# Designing a minibinder against a DUF2147 protein

The target is a DUF2147 domain-containing protein from Bacteroidales.

Target sequence: MSYPLVGLNKIYVFFVFTLCSVSTMAQSYLGVWEQINNDGQKGALVRIEKSSRANTYVGTIIHVFRYPQDILCTHCKGELHNKPVVGMQFMYDMEYKKGELVNGKIIDVKTGKTYYTKLSYNKQDDALLMRASVDASGFIGETQVWKRYK

Starting binder sequence: MIEYIKKKLREIKKEAKNLEDMEERLEKYFKELYKENEEIFAKMNLEEFRKFFDKIFLSDPEFLDEFDADEINVIVKSALKIWKEFKEENQ

Predicted structure:
Amino acid sequence: MSYPLVGLNKIYVFFVFTLCSVSTMAQSYLGVWEQINNDGQKGALVRIEKSSRANTYVGTIIHVFRYPQDILCTHCKGELHNKPVVGMQFMYDMEYKKGELVNGKIIDVKTGKTYYTKLSYNKQDDALLMRASVDASGFIGETQVWKRYK
Amino acid sequence: MIEYIKKKLREIKKEAKNLEDMEERLEKYFKELYKENEEIFAKMNLEEFRKFFDKIFLSDPEFLDEFDADEINVIVKSALKIWKEFKEENQ
Repeated sequence: MSYPLVGLNKIYVFFVFTLCSVSTMAQSYLGVWEQINNDGQKGALVRIEKSSRANTYVGTIIHVFRYPQDILCTHCKGELHNKPVVGMQFMYDMEYKKGELVNGKIIDVKTGKTYYTKLSYNKQDDALLMRASVDASGFIGETQVWKRYK
Repeated sequence: MIEYIKKKLREIKKEAKNLEDMEERLEKYFKELYKENEEIFAKMNLEEFRKFFDKIFLSDPEFLDEFDADEINVIVKSALKIWKEFKEENQ
């Protein structure tokens, strides 16, 4: 009869539980979000996911509500010019810092203009606050509230 | 007032030798602006102050496009810094 195995299992389980954090985790931002325009109408479904670079997050348009799914970004610059909006990684370079996704860029696919972006998570409403701004500090800009999509 | 501010921002950009010189000129201008319009700027909270600058830039995309990202960042930095100092002096 062996008793040592029981003691090891208890120690292992206890150490696993000590890693819980108190702040908003980067996982809270992951998934599909319903982007709501400032006029209150649905704009797109956006998938937020971790990129291949460490601590870097991206947002991809996976569906558009008010346009054909084959709509092109006619005003986008460079290699994105006339590329499909659906499948476009229009949010990029976002970094997880102190509970927020910061220092990112977002492309307004209607105008082709790029803005700074910062995301906060409202745990109570399970909502994503997307700030888009013309300045890096987030001062001059607009905030949209996005709802989690399943 | 907004059209006059736009005119002054254009003049400062045109006259500035570099971003550092632009920042120095902007700080002088914003000190003058807030002092001369104390009844407006002293009563603003931060959100009202942000919305005031939204009217200058977001409501006028052509004017916004006259400035590059570094210039916009210096304008915002200067406007906020000097406004906070002004608010402290008027409390």

All structures and outcomes here are computed rather than measured, so real binding may differ.

## 1. Positions 49, 54 and 73

The first mutant changed the binder's phenylalanine 49 to tyrosine, aspartate 54 to valine and asparagine 73 to tyrosine. Predicted binding was much weaker than for the starting design, which remained the baseline. Tyr49 still lay against target Phe139, but hydrogen bonds to the target backbone disappeared: Asp54 to Gly141, Asn73 to Ala136, and the unchanged Arg50 to Phe139. Valine's side chain cannot hydrogen bond, and Tyr73 found no lasting partner.

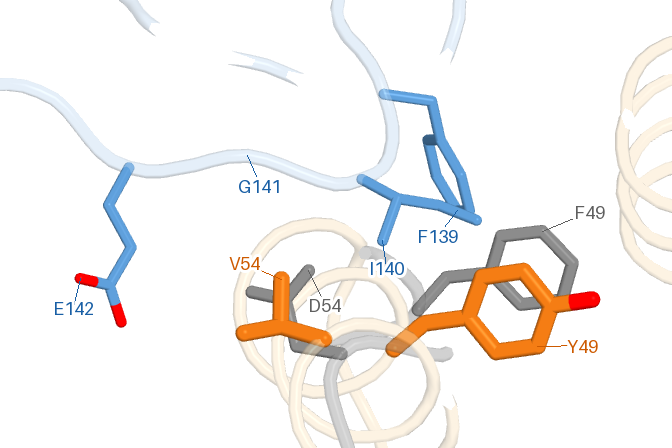
Aspartate 54 to valine and phenylalanine 49 to tyrosine near target Phe139 and Gly141, with old side chains gray, new ones orange and target residues blue. Here and below, any dashes link polar atoms that lie close in one sampled model; the text counts only contacts that most of the models share.

## 2. Positions 49 and 57

Changing phenylalanine 49 to glycine and phenylalanine 57 to tyrosine was computed to be unfavorable. Tyr57 kept the contact with target Ile140, whereas Gly49, lacking a side chain, only grazed target Phe139. Lost hydrophobic cover is a plausible cause, though the added hydroxyl may also have contributed.

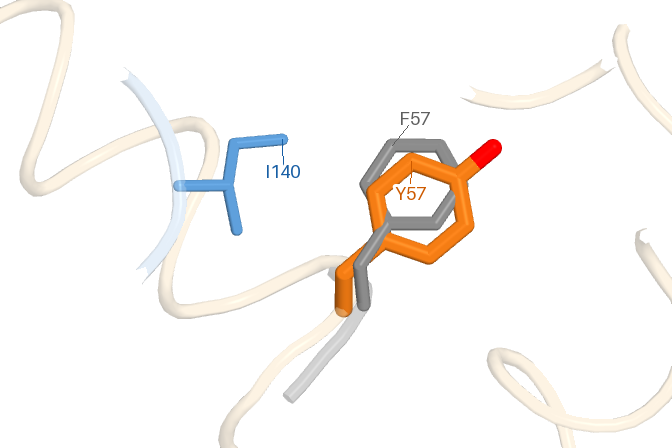
Phenylalanine 57 to tyrosine beside target Ile140.

## 3. Positions 46, 50, 57 and 64

This mutant combined leucine 46 to histidine, arginine 50 to lysine, phenylalanine 57 to aspartate and leucine 64 to aspartate. It was predicted to bind far more weakly, and the binder could not be reliably placed. Phe57 and Leu64 had covered the target's Ile140 and Val134, and charged carboxylates would probably suit those greasy surfaces poorly.

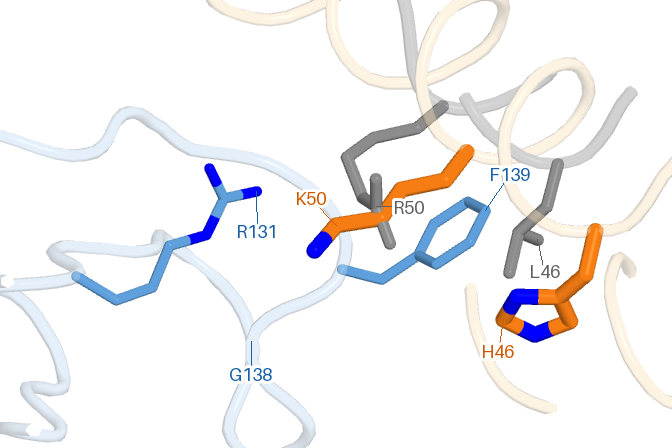
Arginine 50 to lysine and leucine 46 to histidine near target Arg131 and Phe139.

## 4. Positions 46, 50 and 64

Leucine 46 to tyrosine, arginine 50 to proline and leucine 64 to isoleucine were together expected to reduce affinity sharply. No dependable arrangement of the complex emerged. Proline is one suspect: it disrupts helices, and here it replaced an arginine in helix 4 that both rested against and hydrogen bonded to target Phe139.

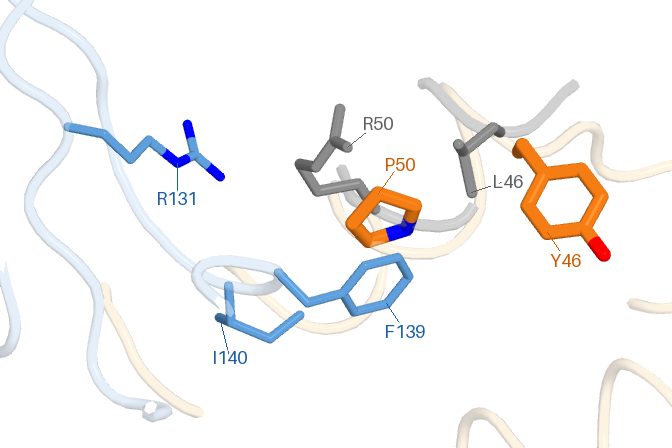
Arginine 50 to proline and leucine 46 to tyrosine near target Arg131 and Phe139.

## 5. Positions 64, 65 and 73

With leucine 64 to tyrosine, aspartate 65 to glycine and asparagine 73 to arginine, predicted binding was much weaker and the binder's position uncertain. The original residues had supplied, respectively, packing against target Val134, a salt bridge to Lys113 and a hydrogen bond to Ala136. Glycine cannot form that bridge and may also have loosened helix 5.

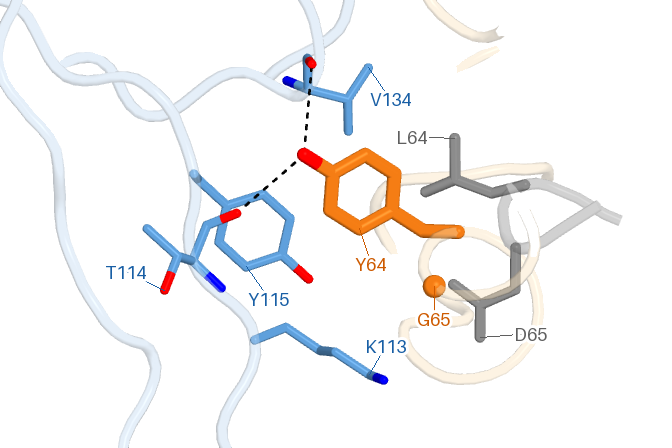
Leucine 64 to tyrosine and aspartate 65 to glycine near target Lys113 and Val134.

## 6. Positions 50, 57 and 65

The combination of arginine 50 to leucine, phenylalanine 57 to leucine and aspartate 65 to serine was predicted to diminish binding. The new leucines still met target Phe139 and Ile140, and Leu50 removed a positive charge near target Arg131. However, Arg50's hydrogen bond and Asp65's salt bridge were gone, and binder Phe49 and Phe53 lost their packing. Binder Leu64 gained contact with target Lys113, apparently too little to compensate.

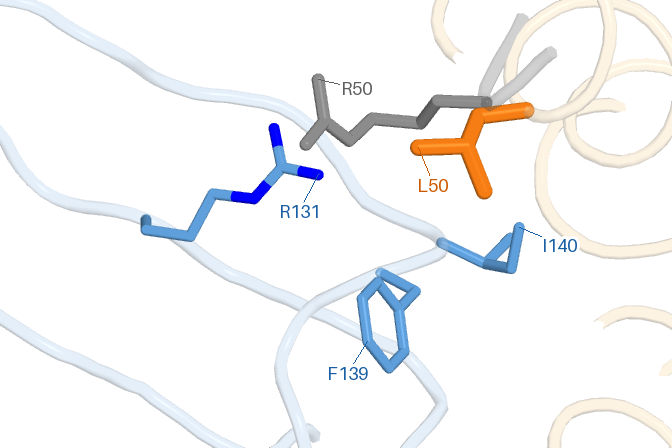
Arginine 50 to leucine among target Arg131, Phe139 and Ile140.

## 7. Positions 46 and 57

Pairing leucine 46 to lysine with phenylalanine 57 to tyrosine was computed to be highly unfavorable, leaving no trustworthy model of the complex. Tyr57 had still reached target Ile140 in mutant 2, so suspicion falls on the lysine. Leu46 had only brushed target Phe139, however, and the contacts alone do not explain so large a drop.

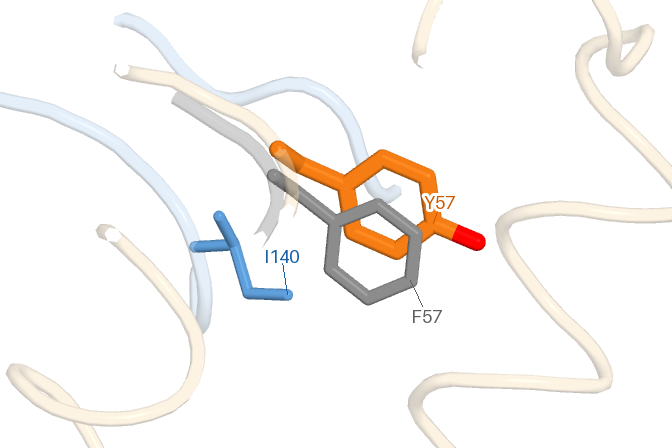
Phenylalanine 57 to tyrosine next to target Ile140.

## 8. Positions 54 and 80

A mutant carrying aspartate 54 to methionine and leucine 80 to tryptophan was predicted to bind more weakly. Met54 leaned on target Glu142 instead of hydrogen bonding to Gly141, while Trp80 stayed against Phe139. Binder Phe53 lost its packing with Phe139, as did Phe57 and Leu58 with Ile140, suggesting that the bulkier residues disturbed the fit of helix 4.

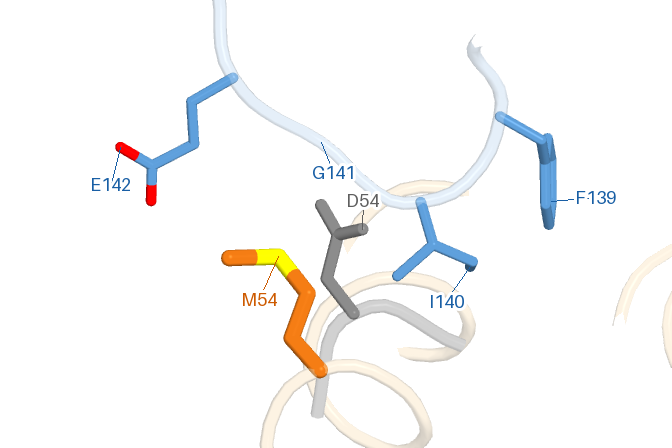
Aspartate 54 to methionine near target Gly141 and Glu142.

## 9. Positions 53 and 61

Phenylalanine 53 to methionine and proline 61 to methionine were together predicted to boost binding, and this mutant became the baseline. Met53 covered target Phe139 and Ile140, as the ring had. Met61 lightly touched target Tyr115 as well as Lys113, which the proline had already skimmed. Such small contact changes do not clearly explain the gain.

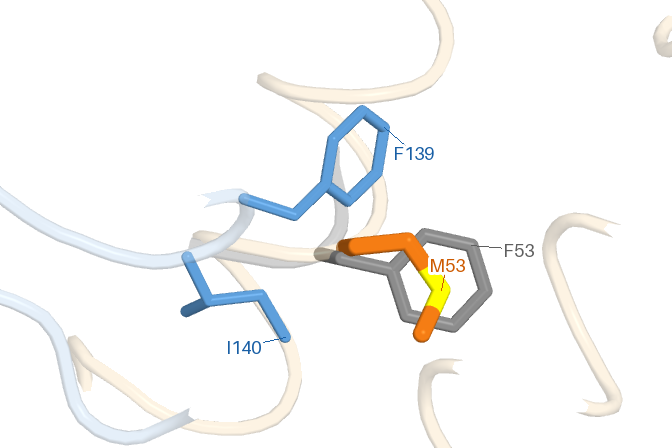
Phenylalanine 53 to methionine beside target Phe139 and Ile140.

## 10. Positions 53 and 80

After methionine 53 to valine and leucine 80 to tyrosine, predicted binding was far weaker, with no convincing placement on the target. Both original residues had bordered target Phe139. Valine is shorter and less comfortable in a helix, while tyrosine may have crowded that ring.

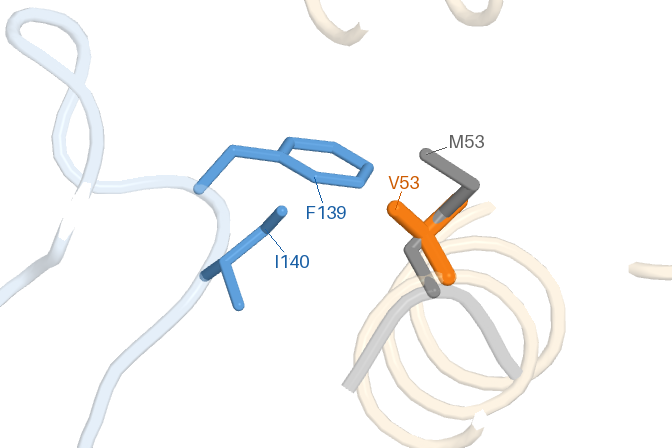
Methionine 53 to valine beside target Phe139 and Ile140.

## 11. Positions 29, 47 and 69

Tyrosine 29 to phenylalanine, glutamate 47 to aspartate and alanine 69 to methionine left predicted binding about the same, so the baseline was kept. Positions 29 and 47 made no persistent contact with the target. Where Ala69 had just reached target Tyr116, Met69 spread across Lys105, Thr114, Tyr115 and Tyr116. That gain may have been offset by losing binder Asp54's hydrogen bond and Ile72's contact with target Asp135.

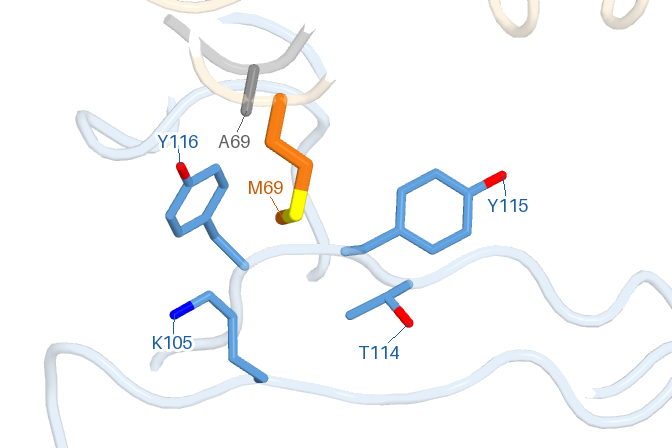
Alanine 69 to methionine against target Lys105, Thr114, Tyr115 and Tyr116.

## 12. Positions 46, 49, 53 and 80

Next came leucine 46 to histidine, phenylalanine 49 to valine, methionine 53 to leucine and leucine 80 to phenylalanine. The set was expected to reduce affinity greatly, and the binding geometry became unclear. All these positions had surrounded target Phe139 in the baseline, so reshaping them at once may have spoiled its pocket.

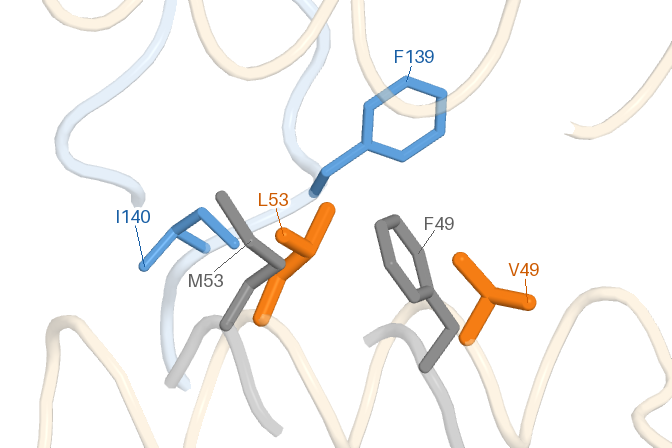
Methionine 53 to leucine and phenylalanine 49 to valine near target Phe139 and Ile140.

## 13. Positions 53, 69 and 73

Methionine 53 to phenylalanine, alanine 69 to methionine and asparagine 73 to threonine gave a mutant predicted to bind more tightly, which became the baseline. Met69 again lay across the target strands around Tyr116. Thr73 gave up asparagine's hydrogen bond to Tyr116 but kept the one to the Ala136 backbone, adding packing against that residue.

There were costs: the restored Phe53 only skimmed target Ile140, binder Asp54 lost its hydrogen bond, and Phe57 and Ile72 lost packing with target Ile140 and Asp135, respectively. Since Met69 had brought no net gain in mutant 11, the benefit may depend on the combination.

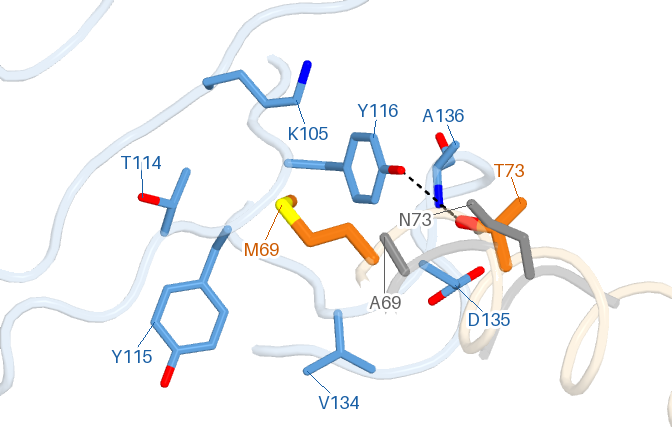
Asparagine 73 to threonine and alanine 69 to methionine near target Tyr116 and Ala136.

## 14. Positions 50, 58 and 89

Arginine 50 to lysine, leucine 58 to glutamate and glutamate 89 to lysine were jointly computed to be very unfavorable. Lys50 made the same contacts as the arginine, and position 89 stayed clear of the target. Glu58 seems the likeliest cause, since it exchanged leucine's packing against target Ile140 and Gly141 for a negative charge near Glu142.

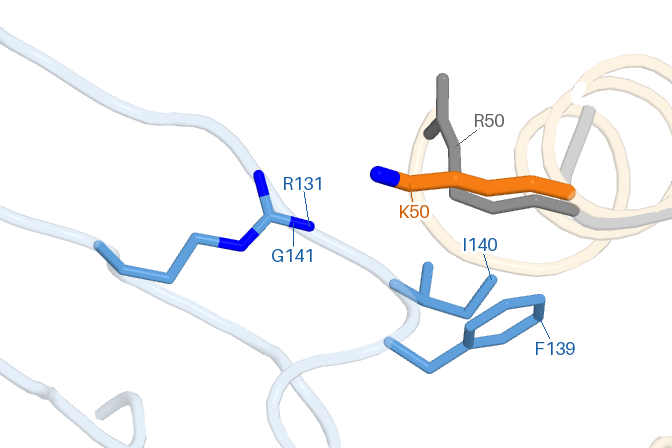
Arginine 50 to lysine near target Arg131 and Phe139.

## 15. Positions 15, 49, 72 and 79

This mutant carried glutamate 15 to lysine, phenylalanine 49 to leucine, isoleucine 72 to methionine and alanine 79 to leucine. It was expected to enhance affinity and became the baseline. Leu49 and Met72 preserved contacts with target Phe139 and Val134, while Lys15 did not engage the target. Leu79 reached Phe139, which alanine had not, and binder Phe53 and Phe57 settled back against Ile140. Fuller burial of this hydrophobic loop is a reasonable explanation, though no substitution was tested alone.

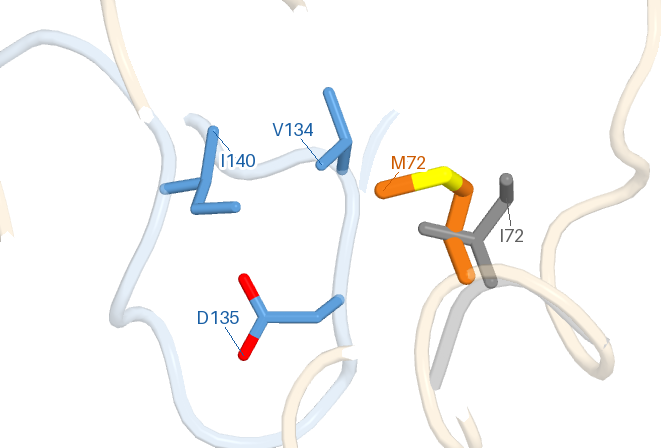
Isoleucine 72 to methionine near target Val134, Asp135 and Ile140.

## 16. Positions 50, 54, 69 and 76

Arginine 50 to phenylalanine, aspartate 54 to asparagine, methionine 69 to leucine and valine 76 to lysine were predicted to diminish binding severely. The complex could not be modelled with confidence. Val76 had nestled among target Asp135, Phe139 and Ile140, where a long, charged lysine would probably be hard to accommodate.

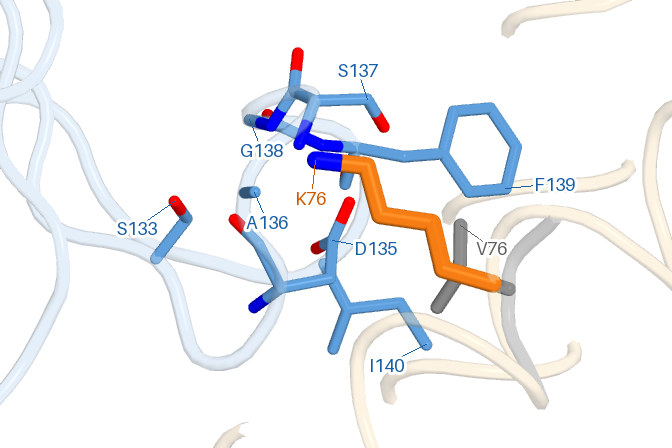
Valine 76 to lysine, overlaid on the baseline's pose, near target Asp135, Phe139 and Ile140.

## What the predictions favor

Mutant 15 was the best design, with a confidently modelled interface and far stronger predicted binding than the start. It carried Lys15, Leu49, Met61, Met69, Met72, Thr73 and Leu79.

Final binder sequence: MIEYIKKKLREIKKKAKNLEDMEERLEKYFKELYKENEEIFAKMNLEELRKFFDKIFLSDMEFLDEFDMDEMTVIVKSLLKIWKEFKEENQ

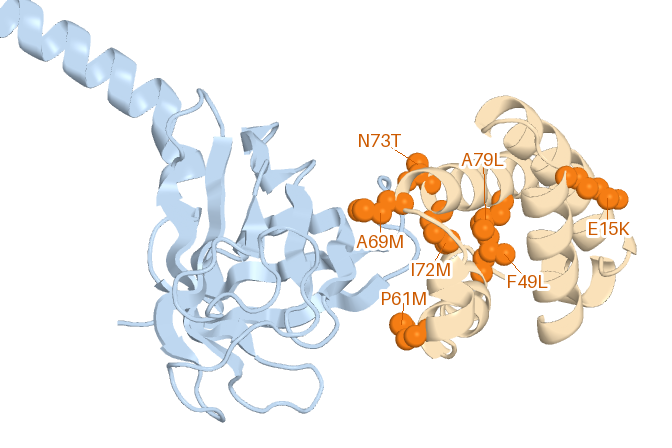
The final complex, with the target pale blue, the binder pale orange and side chains that differ from the start as orange spheres.

The predictions favor a hydrophobic cradle for the target loop running from Val134 to Ile140. Binder leucines 46, 49, 79 and 80 surrounded Phe139, while Phe53, Phe57 and Leu58 covered Ile140, and the compact Val76 touched both. Methionine also served at position 53. Leu64 and Met72 covered Val134, and Met69 extended the interface to the strands around Tyr116.

Alongside this packing, the predictions favor specific polar partners: binder Asp54 and Thr73 for the backbone of target Gly141 and Ala136, and Asp65 for Lys113. Arg50 appears worth keeping despite its proximity to target Arg131, since every mutant replacing it fared worse.

Because substitutions always came in groups, the warnings are inferences. The predictions argue against charges at binder positions 46, 57, 58, 64 and 76, aromatic rings at 80, and proline or glycine within the contacting helices.